The target is the flagellar assembly factor FliW from Pirellulaceae.

Target sequence: MRINTSRFGTLDLAENELFNFPQGLIGLESLKVWCLVPDPTSPAVAWLQSVSRATQAVAVISPRAFVEDYRACVSSRDLGTLQIRPQDRTYIVTTVAGHVGRLTTNLQAPIVINLDRQLGCQVVATDDQPLRFALHIAFEHRAAA

Starting minibinder: MSPEEFIEFFYLEIAFFFLLLLRVAEKGDKGKMRKLMAKLKKEIVEMFREFLEFARERRRRNPFFDDRSEQ

Folding the sequences together gives this model.
């Protein structure tokens, strides 16, 4: 499958690279199908790119890379949309906000992905989590042509 | 970062905080909603402090005669 994106140009996506979010993301509920694209300048950052809207991508990180033993409590009702089976692999990411040098991630509203069913949802954790956890992320510098 | 970019990030994050609160309110758990509201207020106050510090730093670095002093 071939899609055009404003940030990454043309992407060739295999079927197993598509994730269905039946309820979209918080604030982007109409956008149901997403893919993950690595950030070209930082290995810590990836982008959830909308498959249906070329201009819409959301920066994410893996919270377990920044917070030792990150565990957010999520209700079983919220997780039900993921149809998790005992053998399924799950992946957790959190959104990045701010500007270079002042980046934060919202640990209260994780995005949970069932990698094996290719389903995802964004949920609000039931326990108290940081809303603006400070990130220290290195980006590679590139000279402008 | 420009003041306009700082203000834009400020409002986008507050808008997202409001959407989080609405999501919790839909579930009807008043205790969790109250706890989230208190936490959001605290973060918004911190964001205002960060903005005021940003504005203070720009005044220190750019007095009225900055272009004259660089010669």
């Amino acid at each position: 499958m071939r899609i055009n994106t404003s940030r990454f140009g043309t992407l060739d996506l295999a079927e197993n690279e598509l994730f269905n979010f039946p309820q979209g993301l918080i604030g982007l509920e109409s956008l149901k199908v997403w893919c993950l694209v690595p950030d070209p300048t930082s290995p810590a950052v990836a982008w959830l790119q909308s498959v249906s809207r070329a201009t819409q991508a959301v920066a994410v990180i893996s919270p377990r890379a920044f917070v030792e033993d990150y565990r957010a409590c999520v209700s079983s009702r919220d997780l039900g949309t993921l149809q998790i089976r005992p053998q399924d692999r799950t992946y957790i990411v959190t959104t990045v906000a701010g500007h270079v040098g002042r980046l934060t991630t919202n640990l209260q509203a994780p995005i949970v992905i069932n990698l094996d069913r290719q389903l995802g949802c964004q949920v609000v954790a039931t326990d108290d989590q940081p809303l603006r956890f400070a990130l220290h992320i290195a980006f590679e510098h590139r000279a402008a042509a | 970062m420009s003041p306009e970019e700082f203000i834009e990030f400020f409002y986008l994050e507050i808008a997202f905080f409001f959407l989080l609160l609405l999501r919790v309110a839909e579930k009807g758990d008043k205790g969790k909603m109250r706890k989230l509201m208190a936490k959001l207020k605290k973060e918004i106050v911190e964001m205002f402090r960060e903005f005021l510090e940003f504005a203070r730093e720009r005044r220190r670095r750019n007095p009225f005669f900055d272009d004259r002093s660089e010669q």

The structures and binding effects described here were all computed, and none was observed in an experiment.

The first variant combined F9L, K39H and E43W. In the starting binder, F9 rested on target G98 and H99. K39 formed a salt bridge with target D128, hydrogen-bonded to Q108 and the Q129 backbone, and touched L131, while E43 lay against target L131 and paired with R132. By the model, this variant was far less likely to bind. It could not be placed reliably on the target. Losing both charge pairs is a plausible cause, although the substitutions were not separated.

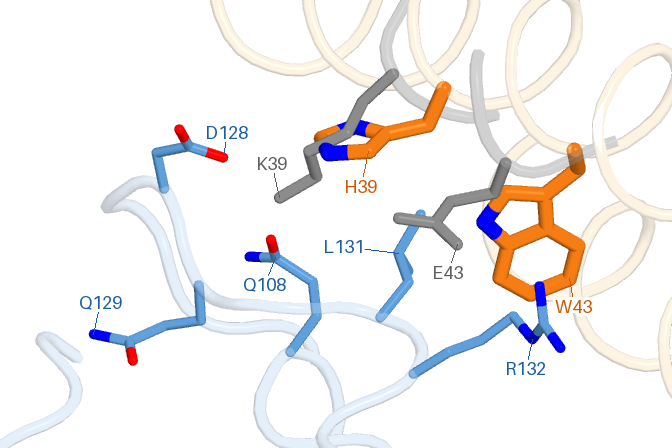
K39H and E43W overlaid on the earlier pose near target Q108, D128, L131 and R132, with old side chains gray, new ones orange and target residues blue. These views use one predicted model apiece and draw its polar contacts as dashes; a bond that most other predictions lack is treated as absent in the text.

Next came E13R, F17Y and E43D. Binder E13 had touched target R132, F17 had covered L131 and R132, and E43 had supplied a salt bridge to R132. The model judged binding less likely and gave no dependable arrangement of the complex. An arginine at 13 might repel target R132, and the shorter aspartate at 43 might struggle to reach it.

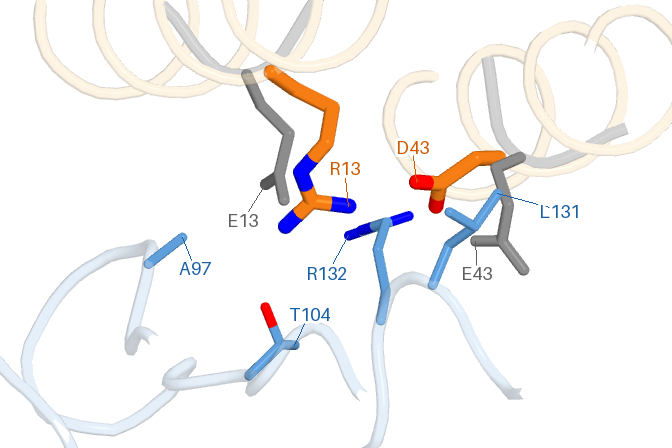
E13R and E43D overlaid on the earlier pose beside target L131 and R132.

M47Q was tested alone, replacing a methionine on the binder's second helix that leaned on target R132. Predicted binding became much less likely, and the binder's position was uncertain. Methionine may cover the hydrocarbon part of that arginine better than polar glutamine does, though this hardly explains so large a drop.

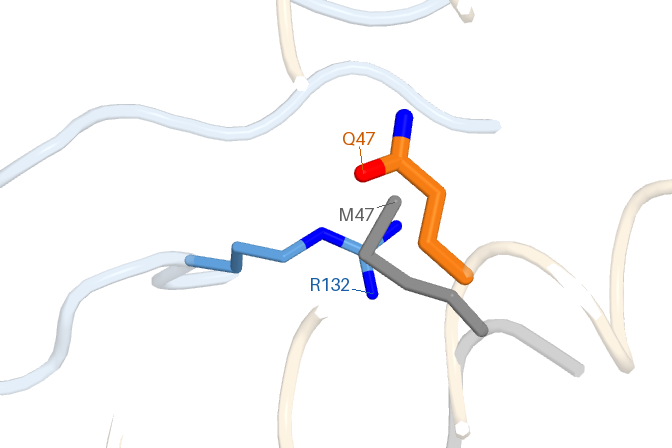
M47Q next to target R132.

F9D and R23Y both changed the first helix. F9 had lain on target G98 and H99, while R23 had touched target I26 and V124 and formed a salt bridge with E29. This pair was more likely to bind, by the model, and became the parent sequence. D9 kept its neighbors and added hydrogen bonds to target H99, including its backbone. Y23 gave up the salt bridge but stayed on I26 and V124, nonpolar residues that should suit an aromatic ring. Binder M1 and F6 also gained contact with target R102, and E5 with H99. Either substitution could have driven the gain.

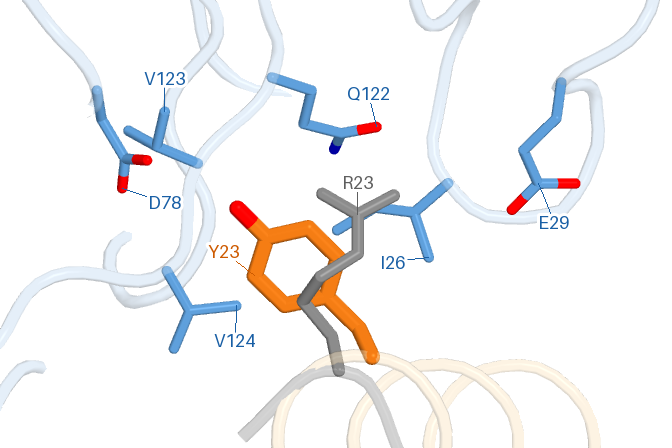
R23Y among target I26, E29, D78, V123 and V124.

M1R and E43Y followed. The binder's M1 had been touching target H99 and R102, and E43 still sat against L131 and R132. The model rated the variant far less likely to bind than the parent sequence and could not settle on a pose. Both changes may have been electrostatically unfavorable, since one put a positive side chain near target R102 and the other removed a negative partner of R132.

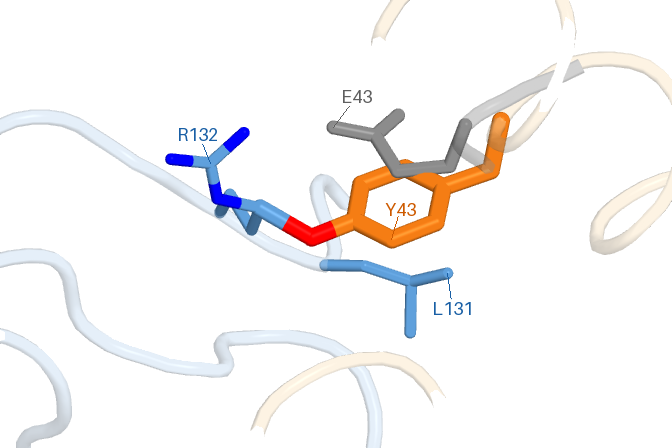
E43Y beside target L131 and R132.

E13L, on its own, replaced the glutamate that lay against target R132. The modelled likelihood of binding fell sharply, leaving no trustworthy structure of the complex. Although E13 had no salt bridge in the parent sequence, its negative charge probably complemented the arginine in a way leucine could not.

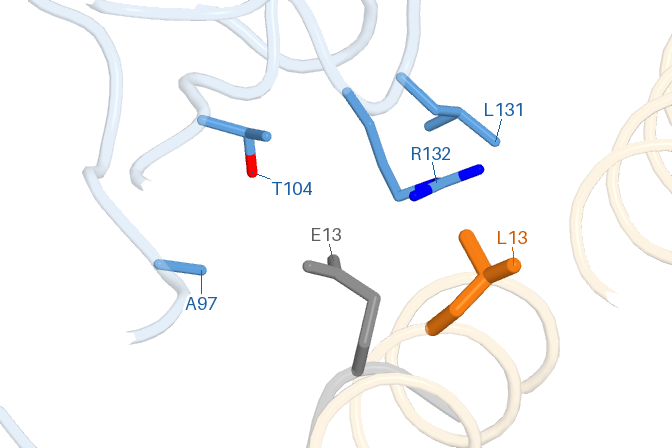
E13L near target A97, T104, L131 and R132.

K32R altered a lysine on the second helix that only grazed target T126. By the model, binding was more likely, and the substitution joined the parent sequence. R32 hydrogen-bonded to the backbone of target V124, and binder Y23 picked up contact with V123. Arginine's longer reach and broad hydrogen-bonding tip probably let it engage a backbone that lysine had missed.

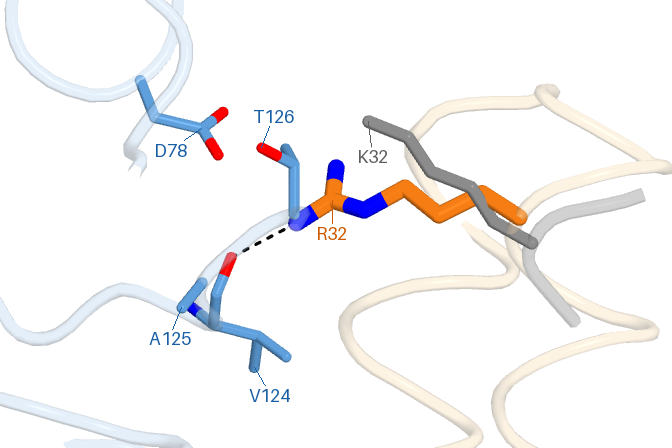
K32R beside target V124, A125 and T126.

The next variant carried E13N, F17S and K27H. Binder E13 and F17 had both touched target R132, F17 had also covered L131, and K27 had formed a salt bridge with target D78. The prediction was that it was much less likely to bind. N13 only brushed R132, S17 had no consistent partner, and H27 scarcely reached D78. Shorter side chains apparently weakened the interface on several fronts at once.

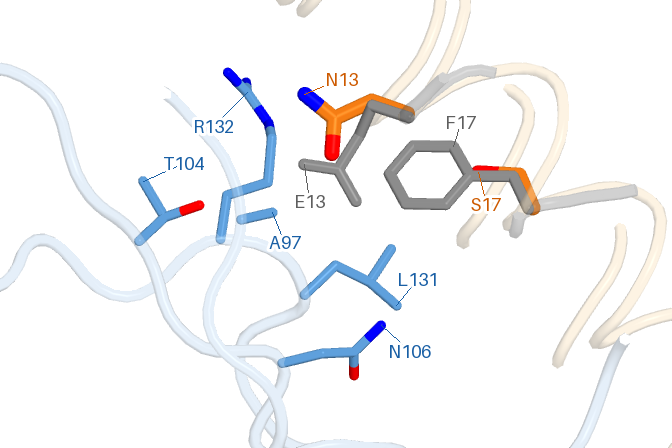
E13N and F17S near target N106, L131 and R132.

I14V, F17Y and K30P were then combined. Neither I14 nor K30 had made lasting contact with the target, whereas F17 lay on target L131 and R132. The model found this variant more likely to bind, so all three entered the parent sequence. Y17 kept L131 but no longer lay on R132, and V14 and P30 stayed out of the interface. The contacts do not explain the gain. Tyrosine was evidently acceptable at 17, however, which suggests that the earlier setback involving F17Y came from E13R or E43D.

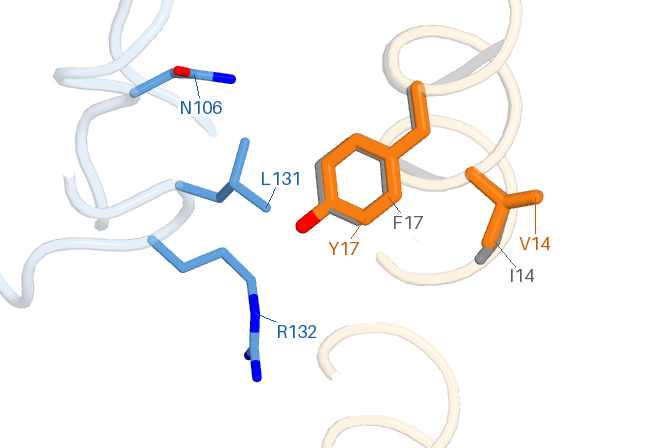
F17Y and I14V with target N106, L131 and R132.

K39R exchanged the lysine that linked target Q108, D128 and the Q129 backbone and touched L131. The variant was about as likely to bind, by the model, and was not kept. R39 preserved the salt bridge and hydrogen bonds, though not the L131 contact. Binder R32 gained a hydrogen bond to the target A125 backbone and K35 a salt bridge to D128, while D9 lay less closely on target H99 and L20 left I26. Either long, positive side chain seemed able to serve this pocket.

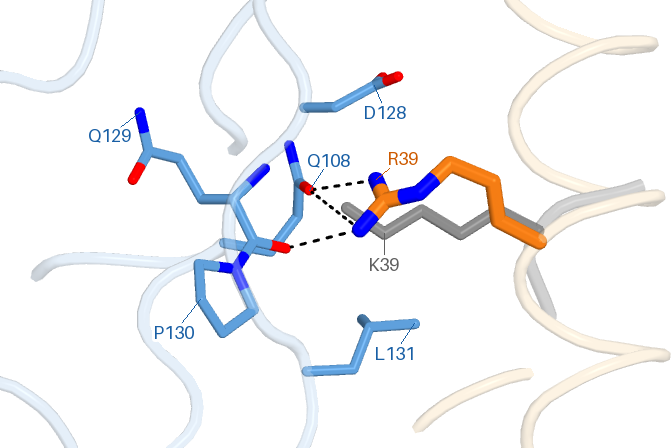
K39R among target Q108, D128, Q129 and L131.

F16Q, M47Q and F65G came next. F16 had nestled against target I26 and A109, M47 touched R132, and F65, in the binder's tail, had no regular target contact. Binding was predicted to be less likely. Q16 made only glancing contact with target I26 and N106, and binder D9 loosened against H99, although E13 gained a salt bridge to target R132 and L20 reached V124. Q47 still lay on R132, so glutamine could fit there despite its earlier result alone. Losing the ring at 16 may have contributed, but M47Q remained a suspect.

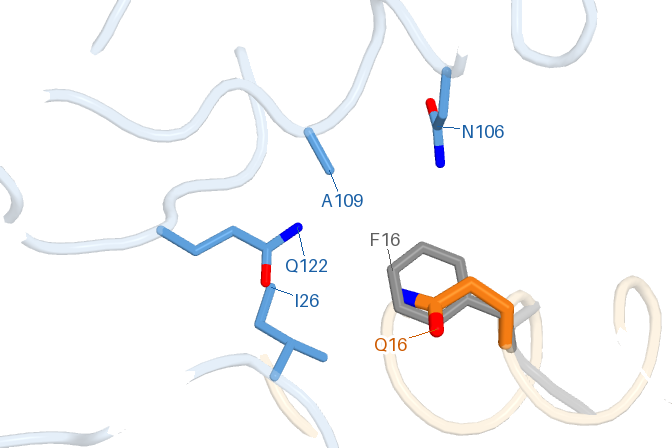
F16Q near target I26, N106 and A109.

E8A, D9E and L20K were made together. Binder E8 had just skimmed target H99, D9 had touched G98 and hydrogen-bonded to H99, and L20 had rested on I26. The model considered the result far less likely to bind and offered no reliable placement. Lysine at 20 would bring a charge against a nonpolar side chain, and the extra length of glutamate at 9 could have spoiled the hydrogen-bond geometry.

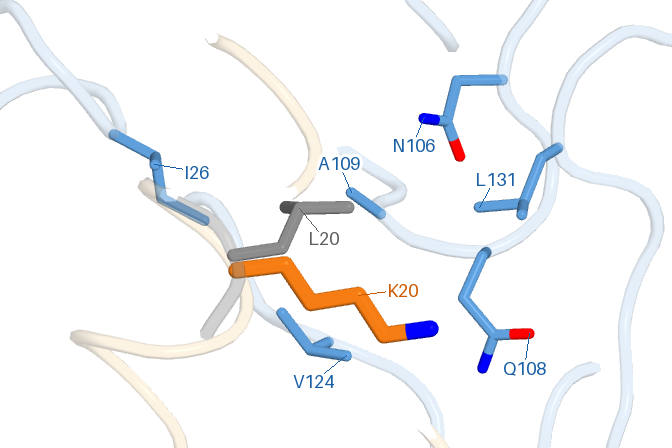
L20K overlaid on the earlier pose near target I26, A109, V124 and L131.

D9R, E43M and E50I each replaced an acidic residue. D9 had engaged target G98 and H99, E43 had touched L131 and paired with R132, and E50 had formed salt bridges with both R102 and R132. Modelled binding was much less likely, with no well-defined complex. Removing these acids and adding an arginine probably left the binder poorly matched to this positively charged part of the target.

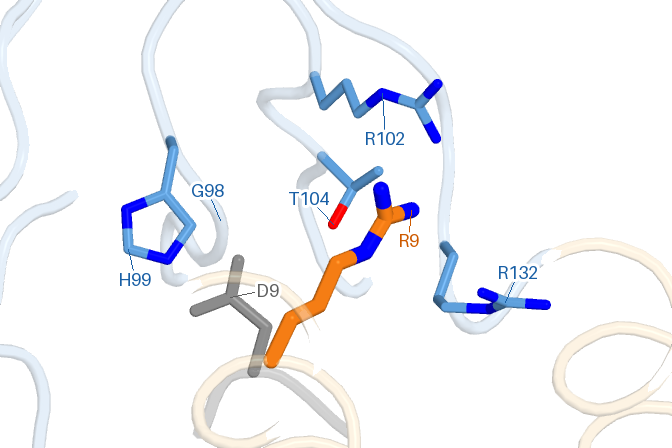
D9R beside target G98, H99 and R102.

R32N and E50S changed the arginine that hydrogen-bonded to the target V124 backbone and the glutamate that bridged target R102 and R132. By the model, this variant too was far less likely to bind. Its pose was unresolved. Both replacements may have been too short to reach the old partners, and serine also lacked the charge, but their separate effects are unknown.

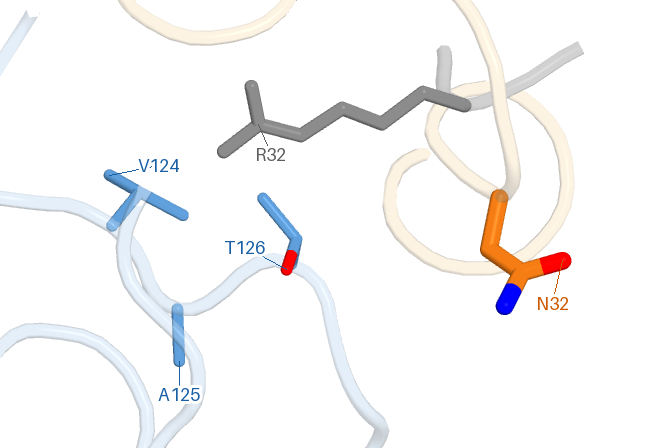
R32N near target V124, A125 and T126.

K39D reversed the charge of the lysine that engaged target Q108, D128, Q129 and L131. The predicted chance of binding dropped steeply. D39 lost the salt bridge and hydrogen bonds, keeping only faint contact with L131, and binder F6 came away from target R102. A short acid would neither span this pocket nor be welcome beside D128, consistent with arginine having been tolerated.

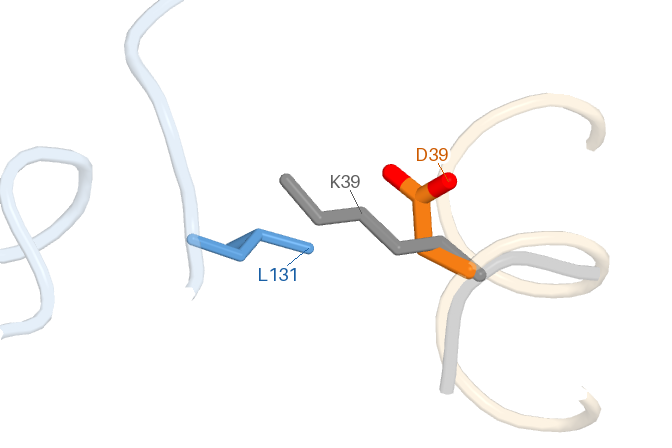
K39D near target L131, with the earlier binder overlaid on the new pose.

F16Y, Y23L and E46R followed. F16 had lain on target I26 and A109. Y23 had covered target I26, V123 and V124 and by now also hydrogen-bonded to D78, while E46 only brushed R132. The variant was less likely to bind, by the model. Y16 retained I26 and hydrogen-bonded to target Q122 but left A109, L23 kept only I26, and R46 remained marginal. Binder L19 shifted from target G27 to I26. The reduced coverage at 23 is a reasonable, though unisolated, explanation.

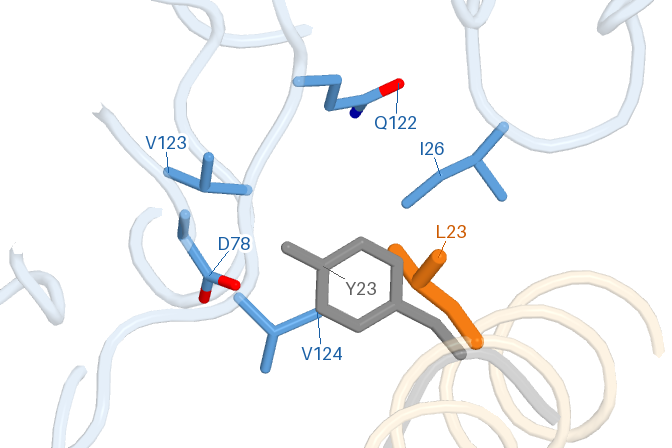
Y23L among target I26, D78, V123 and V124.

F16E and K39A removed the ring resting on target I26 and A109 and the lysine anchored at target Q108, D128 and Q129. The model made binding less likely. E16 hydrogen-bonded to target N106 instead, and A39 only grazed L131. Binder R32 found a salt bridge to target D78 and K35 a hydrogen bond to the T126 backbone, while D9 and E43 sat less snugly on H99 and R132, respectively. The new polar contacts apparently could not make up for those lost.

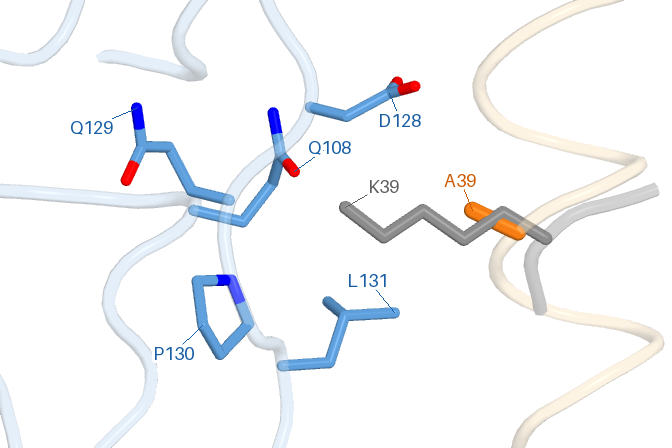
K39A near target Q108, D128, Q129 and L131.

R32Q replaced the arginine that hydrogen-bonded to the target V124 backbone. The predicted likelihood of binding was essentially unchanged, and the parent sequence kept R32. Q32 hydrogen-bonded to the backbone of neighboring target A125, suggesting that reaching this stretch of main chain mattered more than carrying a positive charge.

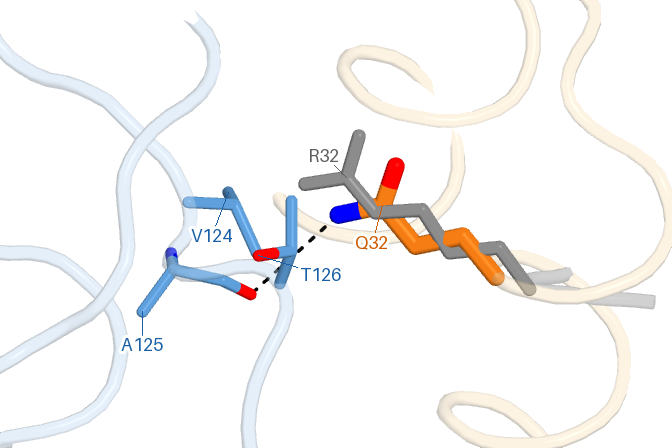
R32Q beside target V124, A125 and T126.

The best design overall carried F9D, I14V, F17Y, R23Y, K30P and K32R. By the model, it was far more likely to bind than the starting minibinder, and its interface was predicted with confidence.

Final sequence: MSPEEFIEDFYLEVAFYFLLLLYVAEKGDPGRMRKLMAKLKKEIVEMFREFLEFARERRRRNPFFDDRSEQ

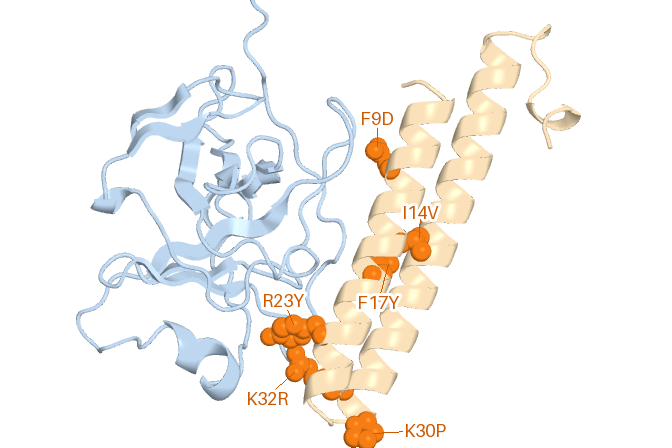
The final complex, with the target pale blue, the binder pale orange and side chains differing from the start shown as orange spheres.

Against FliW, the predictions favor a binder that meets target R102 and R132 with acidic side chains, here E13, E43 and E50, with M47 lying alongside R132. They favor lysine or arginine at 39 for target Q108, D128 and Q129, and arginine or glutamine at 32 for the V124 to A125 backbone. The evidence is most direct at 13, 32, 39 and 47, which were each changed alone.

The remaining preferences come from combined substitutions and modelled contacts. Target I26, A109, V123 and V124 appear to want aromatic or nonpolar cover from binder F16, L20, Y23 and V24, as does target L131 from Y17 and L40. Binder D9 suits target H99, and K27 pairs with target D78. The predictions argue against an acid at 39, leucine at 13 and glutamine at 47, and more tentatively against removing the other acids around the target's arginines or putting polar or charged side chains at 16 and 20.